Minibinder variants against a bacterial polymerase nucleotidyl transferase domain-containing protein

Target sequence, which may be one domain of the protein: MKVNGTLAISDGALEAFCRKWKIQEFALFGSVLRDDFGPDSDVDVLVSFQPGAEWDLFDVVDMQNELATVFGRKVDLFDRGAVEQSRNPFRRRGILRNARVVYARG

Starting binder: MKKKIKKEAKEKAFEILEEMKEIALKLYPGVKKKEALKFIKSLERAVKQGDVDMVIKLYKVFSTQHEDDDDFNVIKKAAYIIVEILKEENQ

The predicted pose of the binder on its target:
């Protein structure tokens, strides 16, 4: 799929990643969705996991490394549940309102 | 890059990790307590393994996931101190 004017990723690679890590929804947010995305910009992703998925932070590091191969650059992974638990309403709304879902399990 | 953890730095890191556990148990309710303890356990595992690069990665993951989340400021600050201690002792 074409993510923006300069970045395209394999739909198959994204689907395989999401199936492996039990991801319910995979969304993009931040500069990757804006015109100020540059060659050195990180990709910000927001994920929700299927019920029963129990991943530790070592797993999150592995996820980010695998996504770096898919996107060709550094990826910062955000857990939707953790964002929703934030007491900062501007952070919560800023991320959740501006996210674009690019993978969802039916 | 190969990095070693000196015994003295490792001992200091474990002392801070124990204080972080006490803080998490006392100050955080429910889900936030679970999140903080999971992070602290992951850091402890990486310190035991002597893997400074993994300690740094775990700190960055947690800090990014909780960016601008004031509830975790104390835990993030303590973890940053651990990172700095381990970086200084590994010339």
């Amino acid at each position: 799929m074409k993510v923006n004017g300069t970045l395209a990723i394999s739909d198959g690679a994204l689907e395989a990643f999401c199936r492996k890590w039990k991801i319910q929804e995979f969304a993009l947010f931040g500069s990757v969705l804006r015109d100020d995305f540059g060659p050195d910009s990180d990709v910000d992703v927001l994920v929700s996991f299927q019920p029963g998925a129990e991943w530790d932070l070592f797993d999150v590091v592995d996820m980010q490394n695998e996504l770096a191969t898919v996107f060709g650059r550094k990826v910062d992974l955000f857990d939707r549940g953790a964002v929703e638990q934030s007491r900062n309403p501007f952070r919560r709304r800023g991320i959740l309102r501006n996210a674009r879902v690019v993978y969802a399990r039916g | 890059m190969k990095k070693k953890i000196k015994k003295e730095a490792k001992e200091k890191a474990f002392e801070i990790l124990e204080e972080m556990k006490e803080i998490a148990l006392k100050l955080y309710p429910g889900v936030k307590k679970k999140e903080a303890l999971k992070f602290i356990k992951s850091l402890e595992r990486a310190v035991k393994q002597g893997d400074v690069d993994m300690v740094i990665k775990l700190y960055k993951v947690f800090s990014t996931q909780h960016e601008d989340d004031d509830d975790f400021n104390v835990i993030k600050k303590a973890a940053y101190i651990i990172v700095e201690i381990l970086k200084e002792e590994n010339q």

All structures and outcomes here are model predictions, and none has been tested experimentally.

The first variant, L86I, alters a residue in the binder's fourth helix that has no lasting contact with the target. Its rank is essentially unchanged, so the starting design remains the parent. Ile86 also stays clear of the target, as expected for an exchange of similar side chains outside the interface.

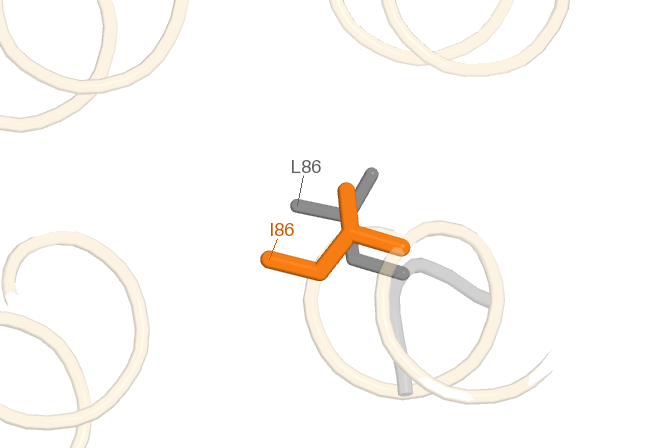
L86I, with the old side chain gray and the new one orange; target residues, blue in these close-ups, are too distant to appear. Throughout, dashed lines are the polar contacts of just the one model drawn; the text counts only contacts that most of the models share.

M54A/T64P/E67G changes third-helix Met54, which rests on target Phe58 and Val61; Thr64, which meets target Asp76 and Phe78; and loop residue Glu67, which grazes target Arg91. The result is a large predicted loss, with no reliable placement of the binder. Alanine removes hydrophobic bulk, proline disrupts helices and glycine loosens loops, so any of the swaps could contribute.

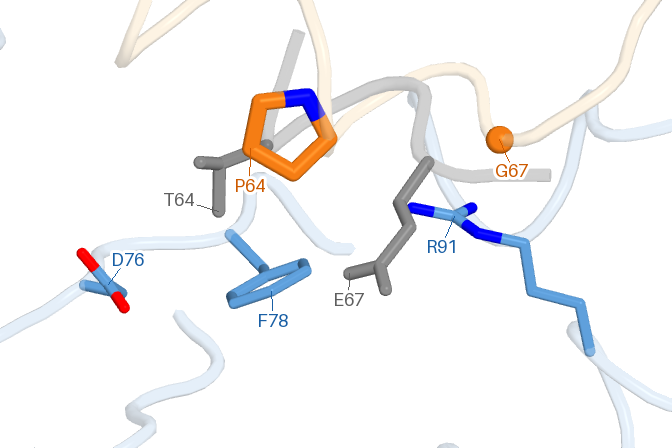
T64P and E67G near target Asp76, Phe78 and Arg91, with the variant overlaid on the parent's pose.

K57E reverses the charge of a third-helix lysine that lies against target Val61. This variant ranks worse and cannot be docked with confidence. Glutamate offers a shorter nonpolar stem than lysine, and its charge may be unwelcome on a target helix with several acidic residues.

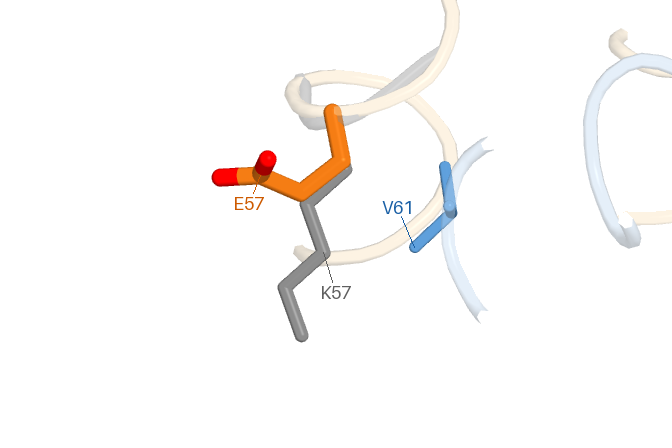
K57E beside target Val61.

D68W puts a bulky aromatic ring in place of a loop aspartate that only brushes target Asn88 and Arg91. The modelled interface deteriorates, and the binding geometry becomes uncertain. A small polar residue probably suits this polar part of the target better.

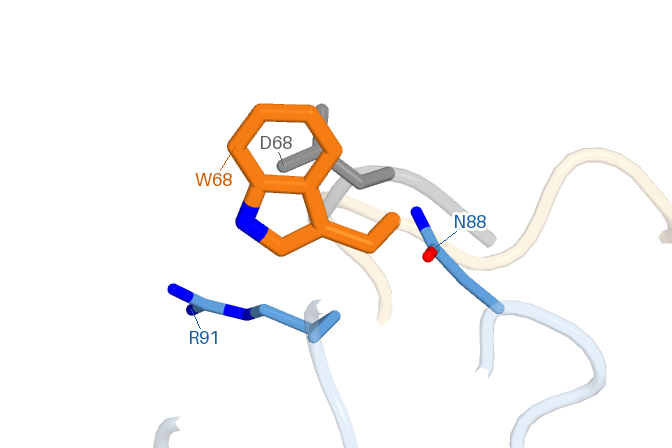
D68W near target Asn88 and Arg91.

L58V shortens a third-helix side chain that presses on target Leu57 and Phe58. The variant ranks far higher and becomes the parent. Val58 keeps the same partners, while in the binder's second helix Ser42 now contacts target Leu57 and hydrogen-bonds to its backbone, and Ala46 reaches target Phe58. The smaller side chain apparently lets these target residues settle more closely against that helix.

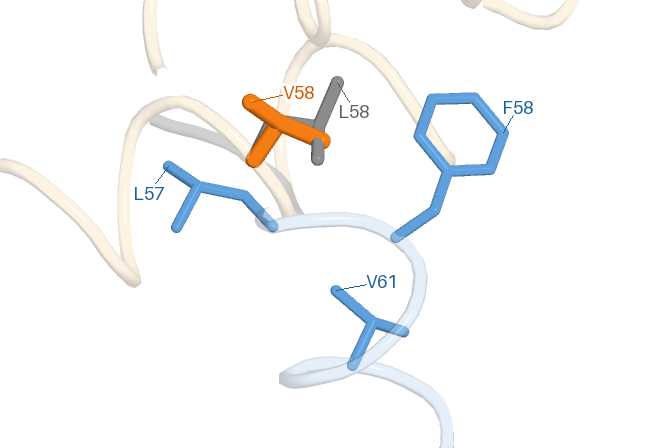
L58V with target Leu57, Phe58 and Val61.

In K4M/Q65N/H66Y, Lys4 lies away from the interface, Gln65 hydrogen-bonds to the target's Leu77 backbone and uses its own backbone to bond with target Arg91, and His66 skims target Ala82 and Arg91. The combination gives a predicted gain and is carried forward. Asn65 retains those bonds and adds one to the target's Asp79 backbone, Tyr66 leans on Ala82, and Met4 touches no target residue. Binder Asp68 also gains a hydrogen bond to target Asn88, although Ser42 loses its packing against target Leu57. A shorter amide and a larger ring may fit the target's strand and adjoining helix better, but their effects are not separated.

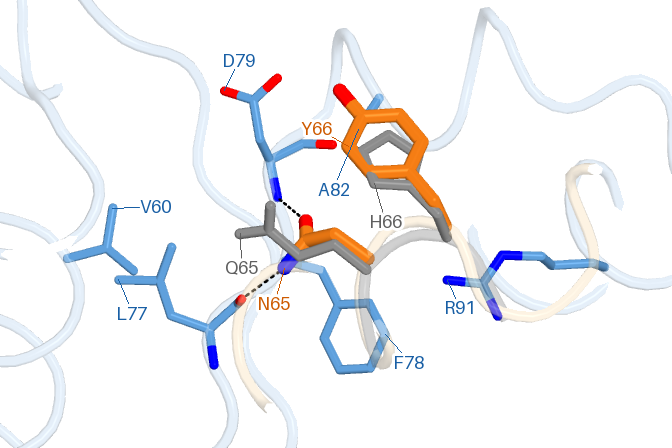
Q65N and H66Y among target Leu77, Phe78, Asp79, Ala82 and Arg91.

S42D/K57E introduces acids at Ser42, which bonds to the target's Leu57 backbone and touches its Phe58, and at Lys57, next to target Val61. It ranks much lower, and the model finds no dependable pose. K57E was already unfavorable alone, and Asp42 may add repulsion from target Asp56.

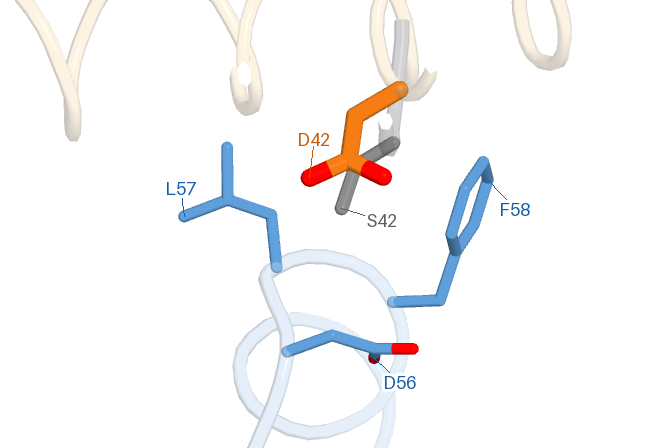
S42D near target Asp56, Leu57 and Phe58.

K32L/E67K replaces second-helix Lys32, which sits near the like-charged target Arg87, and Glu67, which in this parent forms a salt bridge with target Arg91. The pair is computed to be unfavorable. Leu32 packs against Arg87, but Lys67 hardly reaches Arg91, and the hydrogen bonds from binder Lys38 to the target's Trp55 backbone and from binder Asp68 to target Asn88 disappear. Losing the salt bridge may outweigh any relief of repulsion at position 32.

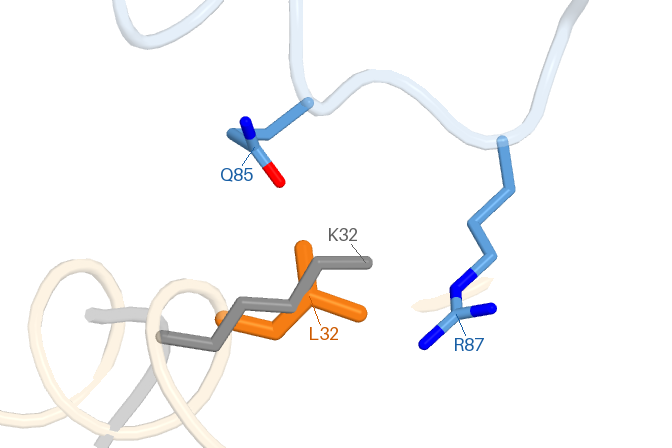
K32L beside target Gln85 and Arg87.

L37M/S42D/D69N combines a swap at Ser42, the partner of target Leu57 and Phe58, with swaps at second-helix Leu37 and loop Asp69, neither in regular contact with the target. A predicted loss follows. Asp42 keeps the backbone hydrogen bond but brings its charge close to target Asp56. Binder Lys38 comes away from target Asp56 and Leu57, and binder Asn65 loses its backbone bond to target Arg91. Met37 makes no contact and Asn69 just grazes target Gln85, so repulsion at position 42 is the likeliest explanation.

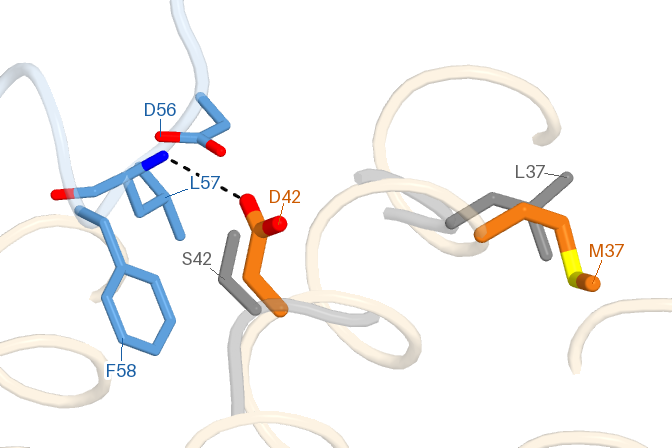
S42D and L37M, with target Asp56, Leu57 and Phe58.

D69N/E88A removes charges from the binder's loop and fourth helix, at positions without persistent target contacts. The variant ranks level with the parent, which is retained. Asn69 brushes target Gln85, Ala88 remains outside the interface, and binder Asn65 picks up contact with target Ala82. Neither charge seems important in this parent.

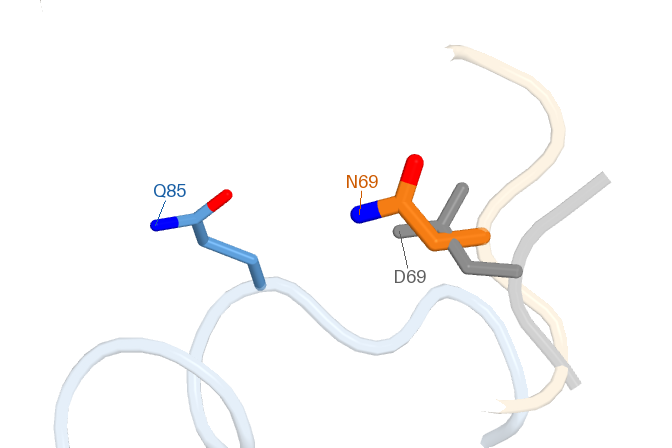
D69N near target Gln85.

S42D/K57E/D69N joins the swaps facing target Leu57 and Phe58 (Ser42) and target Val61 (Lys57) with the one at the unengaged Asp69. The modelled interface deteriorates sharply, leaving no trustworthy pose. Removing a negative charge from the loop evidently does not offset acids at the target helix.

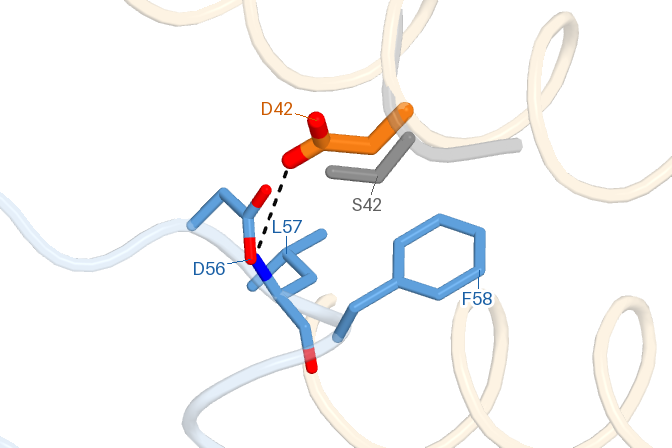
S42D alongside target Asp56, Leu57 and Phe58.

K57S/D68E shortens the lysine on target Val61 and lengthens the aspartate that rests on target Asn88 and hydrogen-bonds to it. This variant ranks lower. Ser57 still touches Val61, and Glu68 keeps the hydrogen bond but not the packing, while binder Asn65 loses its backbone bond to target Arg91. Reduced cover over Val61 or a displaced loop could be responsible.

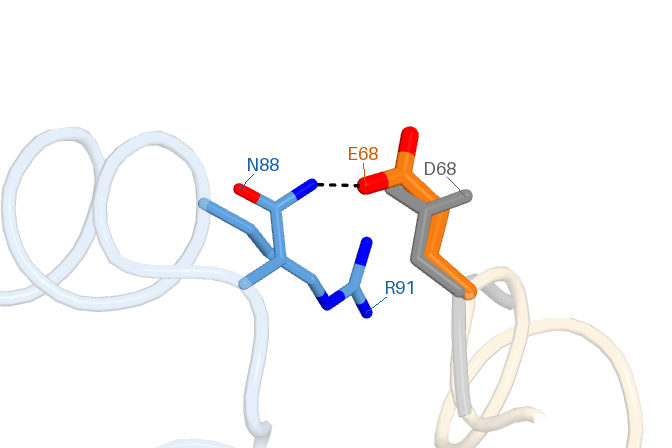
D68E with target Asn88 and Arg91.

F39V/S42D/N73A alters second-helix Phe39, which lies on target Leu57; Ser42, bonded to that leucine's backbone; and fourth-helix Asn73, which is off the interface. The predicted loss is large. Val39 still meets Leu57 and Ala73 contacts nothing on the target, but Asp42 again approaches target Asp56. Binder Lys38 loses its packing on target Asp56 and Leu57, as does binder Met54 on target Val61. A smaller hydrophobic side chain may compound the charge repulsion.

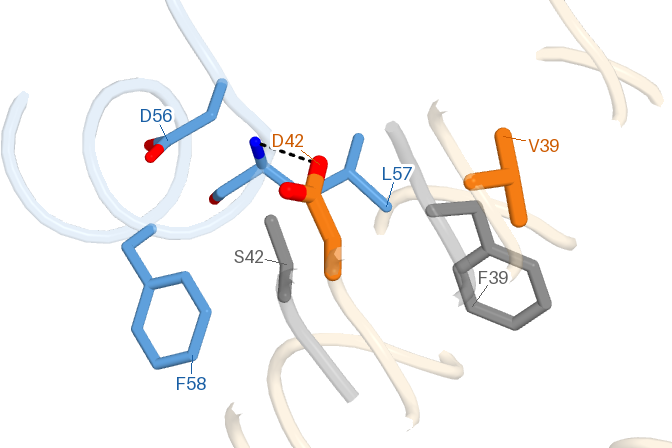
S42D and F39V near target Asp56, Leu57 and Phe58.

F39Q/S42T changes the same pair of residues around target Leu57, this time without adding charge. It ranks far worse, and the binder's position is no longer well defined. Glutamine is a polar substitute for a ring that covered leucine, and threonine's extra methyl may crowd the backbone hydrogen bond; either could matter.

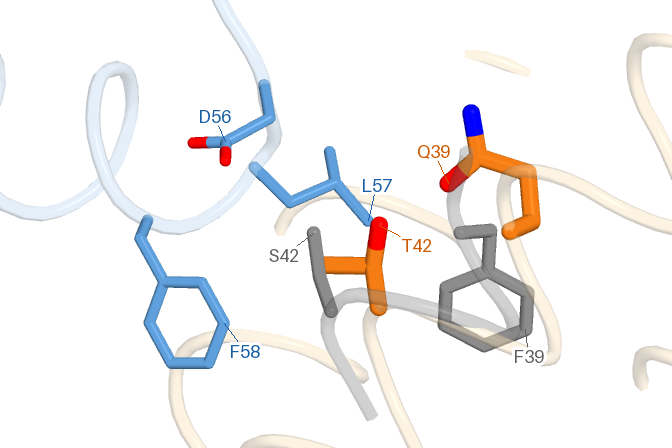
S42T and F39Q with target Asp56, Leu57 and Phe58.

N73A is next made alone, at a position with no stable target contact. The ranking hardly moves, and the parent stays. Ala73 likewise lies outside the interface, which suggests that the loss with F39V/S42D/N73A came from positions 39 and 42.

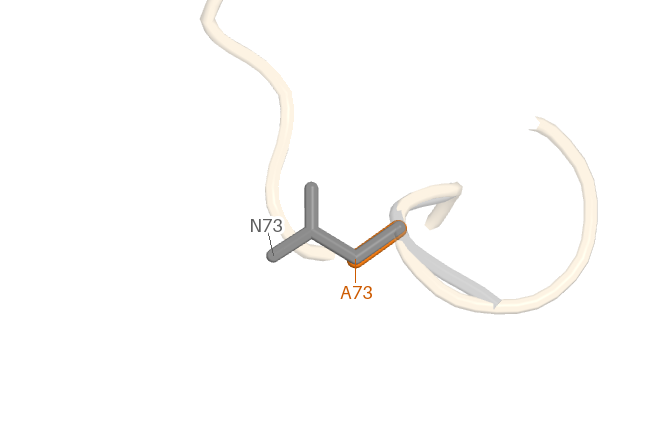
N73A, with no target residue near enough to be drawn.

M54L substitutes a branched side chain for the methionine spanning target Phe58 and Val61. The swap is computed to be strongly unfavorable. Leu54 reaches only Phe58, binder Ser42 loses its bond to the target's Leu57 backbone, and binder Gln49 parts from target Phe58. Methionine's length and flexibility appear to matter beyond hydrophobicity alone.

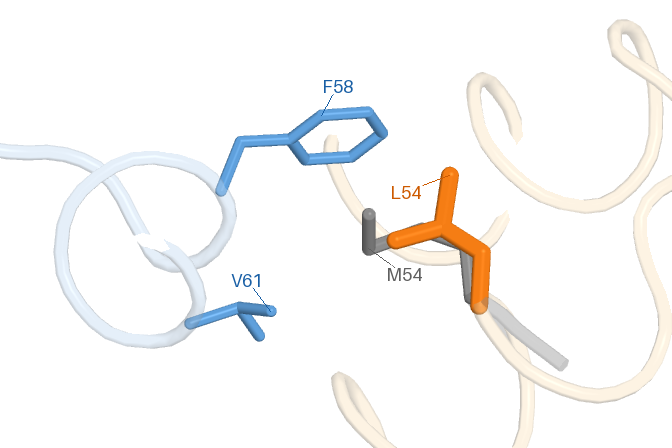
M54L beside target Phe58 and Val61.

K32E/K76V reverses the charge of the lysine near target Arg87 and replaces a fourth-helix lysine that does not engage the target. The modelled interface improves, and both swaps are kept. Glu32 lies along Arg87 and hydrogen-bonds to its backbone, while Val76 makes no target contact. Binder Pro29 now meets Arg87, and binder Val31 and Glu35 meet target Ala82. In exchange, binder Lys38 lets go of target Trp55 and Leu57, and binder Thr64 of target Phe78. Replacing repulsion with a complementary charge plausibly draws this end of the second helix in, although K76V may also contribute.

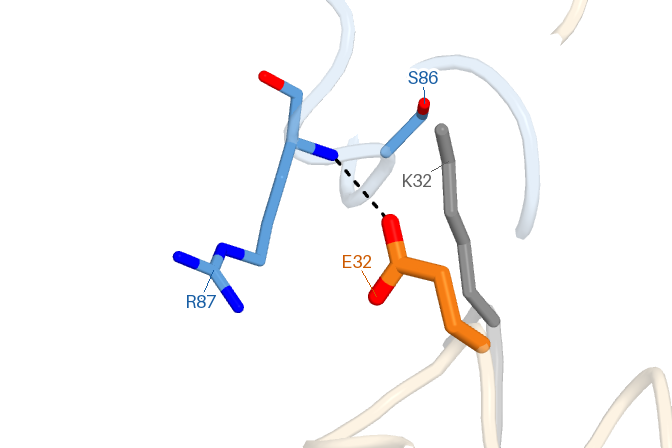
K32E near target Ser86 and Arg87, with the previous binder overlaid on the new pose.

The best design overall carries K4M/K32E/L58V/Q65N/H66Y/K76V. It ranks far above the start and has a confidently predicted interface.

Final binder: MKKMIKKEAKEKAFEILEEMKEIALKLYPGVEKKEALKFIKSLERAVKQGDVDMVIKVYKVFSTNYEDDDDFNVIVKAAYIIVEILKEENQ

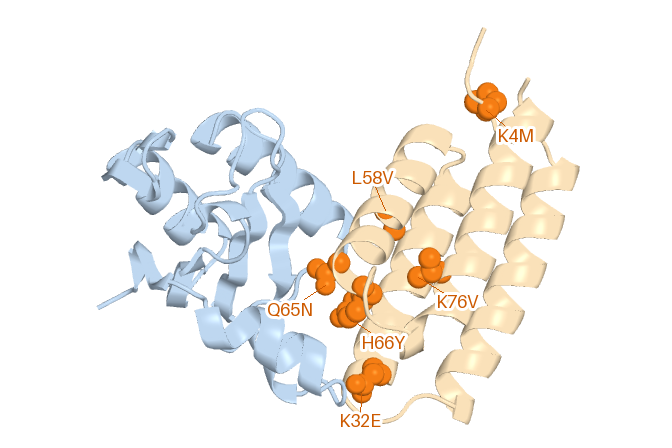
The final complex, with the target pale blue, the binder pale orange and side chains that differ from the start as orange spheres.

The predictions favor a close hydrophobic fit around the target's Leu57, Phe58, Val60 and Val61. On the binder, this means a compact valine at 58 and a long, flexible methionine at 54, supported by Phe39, Val61 and the stem of Lys57. A small Ser42 bonds to the target's Leu57 backbone, and binder Arg45 pairs with target Asp56. Across the target's Leu77 to Arg91 region, the favored binder has a short amide at 65 for hydrogen bonding, a tyrosine at 66 that ends up against Arg91, a glutamate at 32 beside Arg87, and small acidic loop residues near Asn88. These choices at 32, 65 and 66 were assessed only in combinations.

The predictions disfavor glutamate at binder position 57, leucine at 54 and tryptophan at 68. Every variant with aspartate at 42, a replacement for Phe39, proline at 64 or loss of the acid at 67 also ranks lower, though each included other swaps. The swaps tried at binder positions 73, 86 and 88, away from the target, make little predicted difference.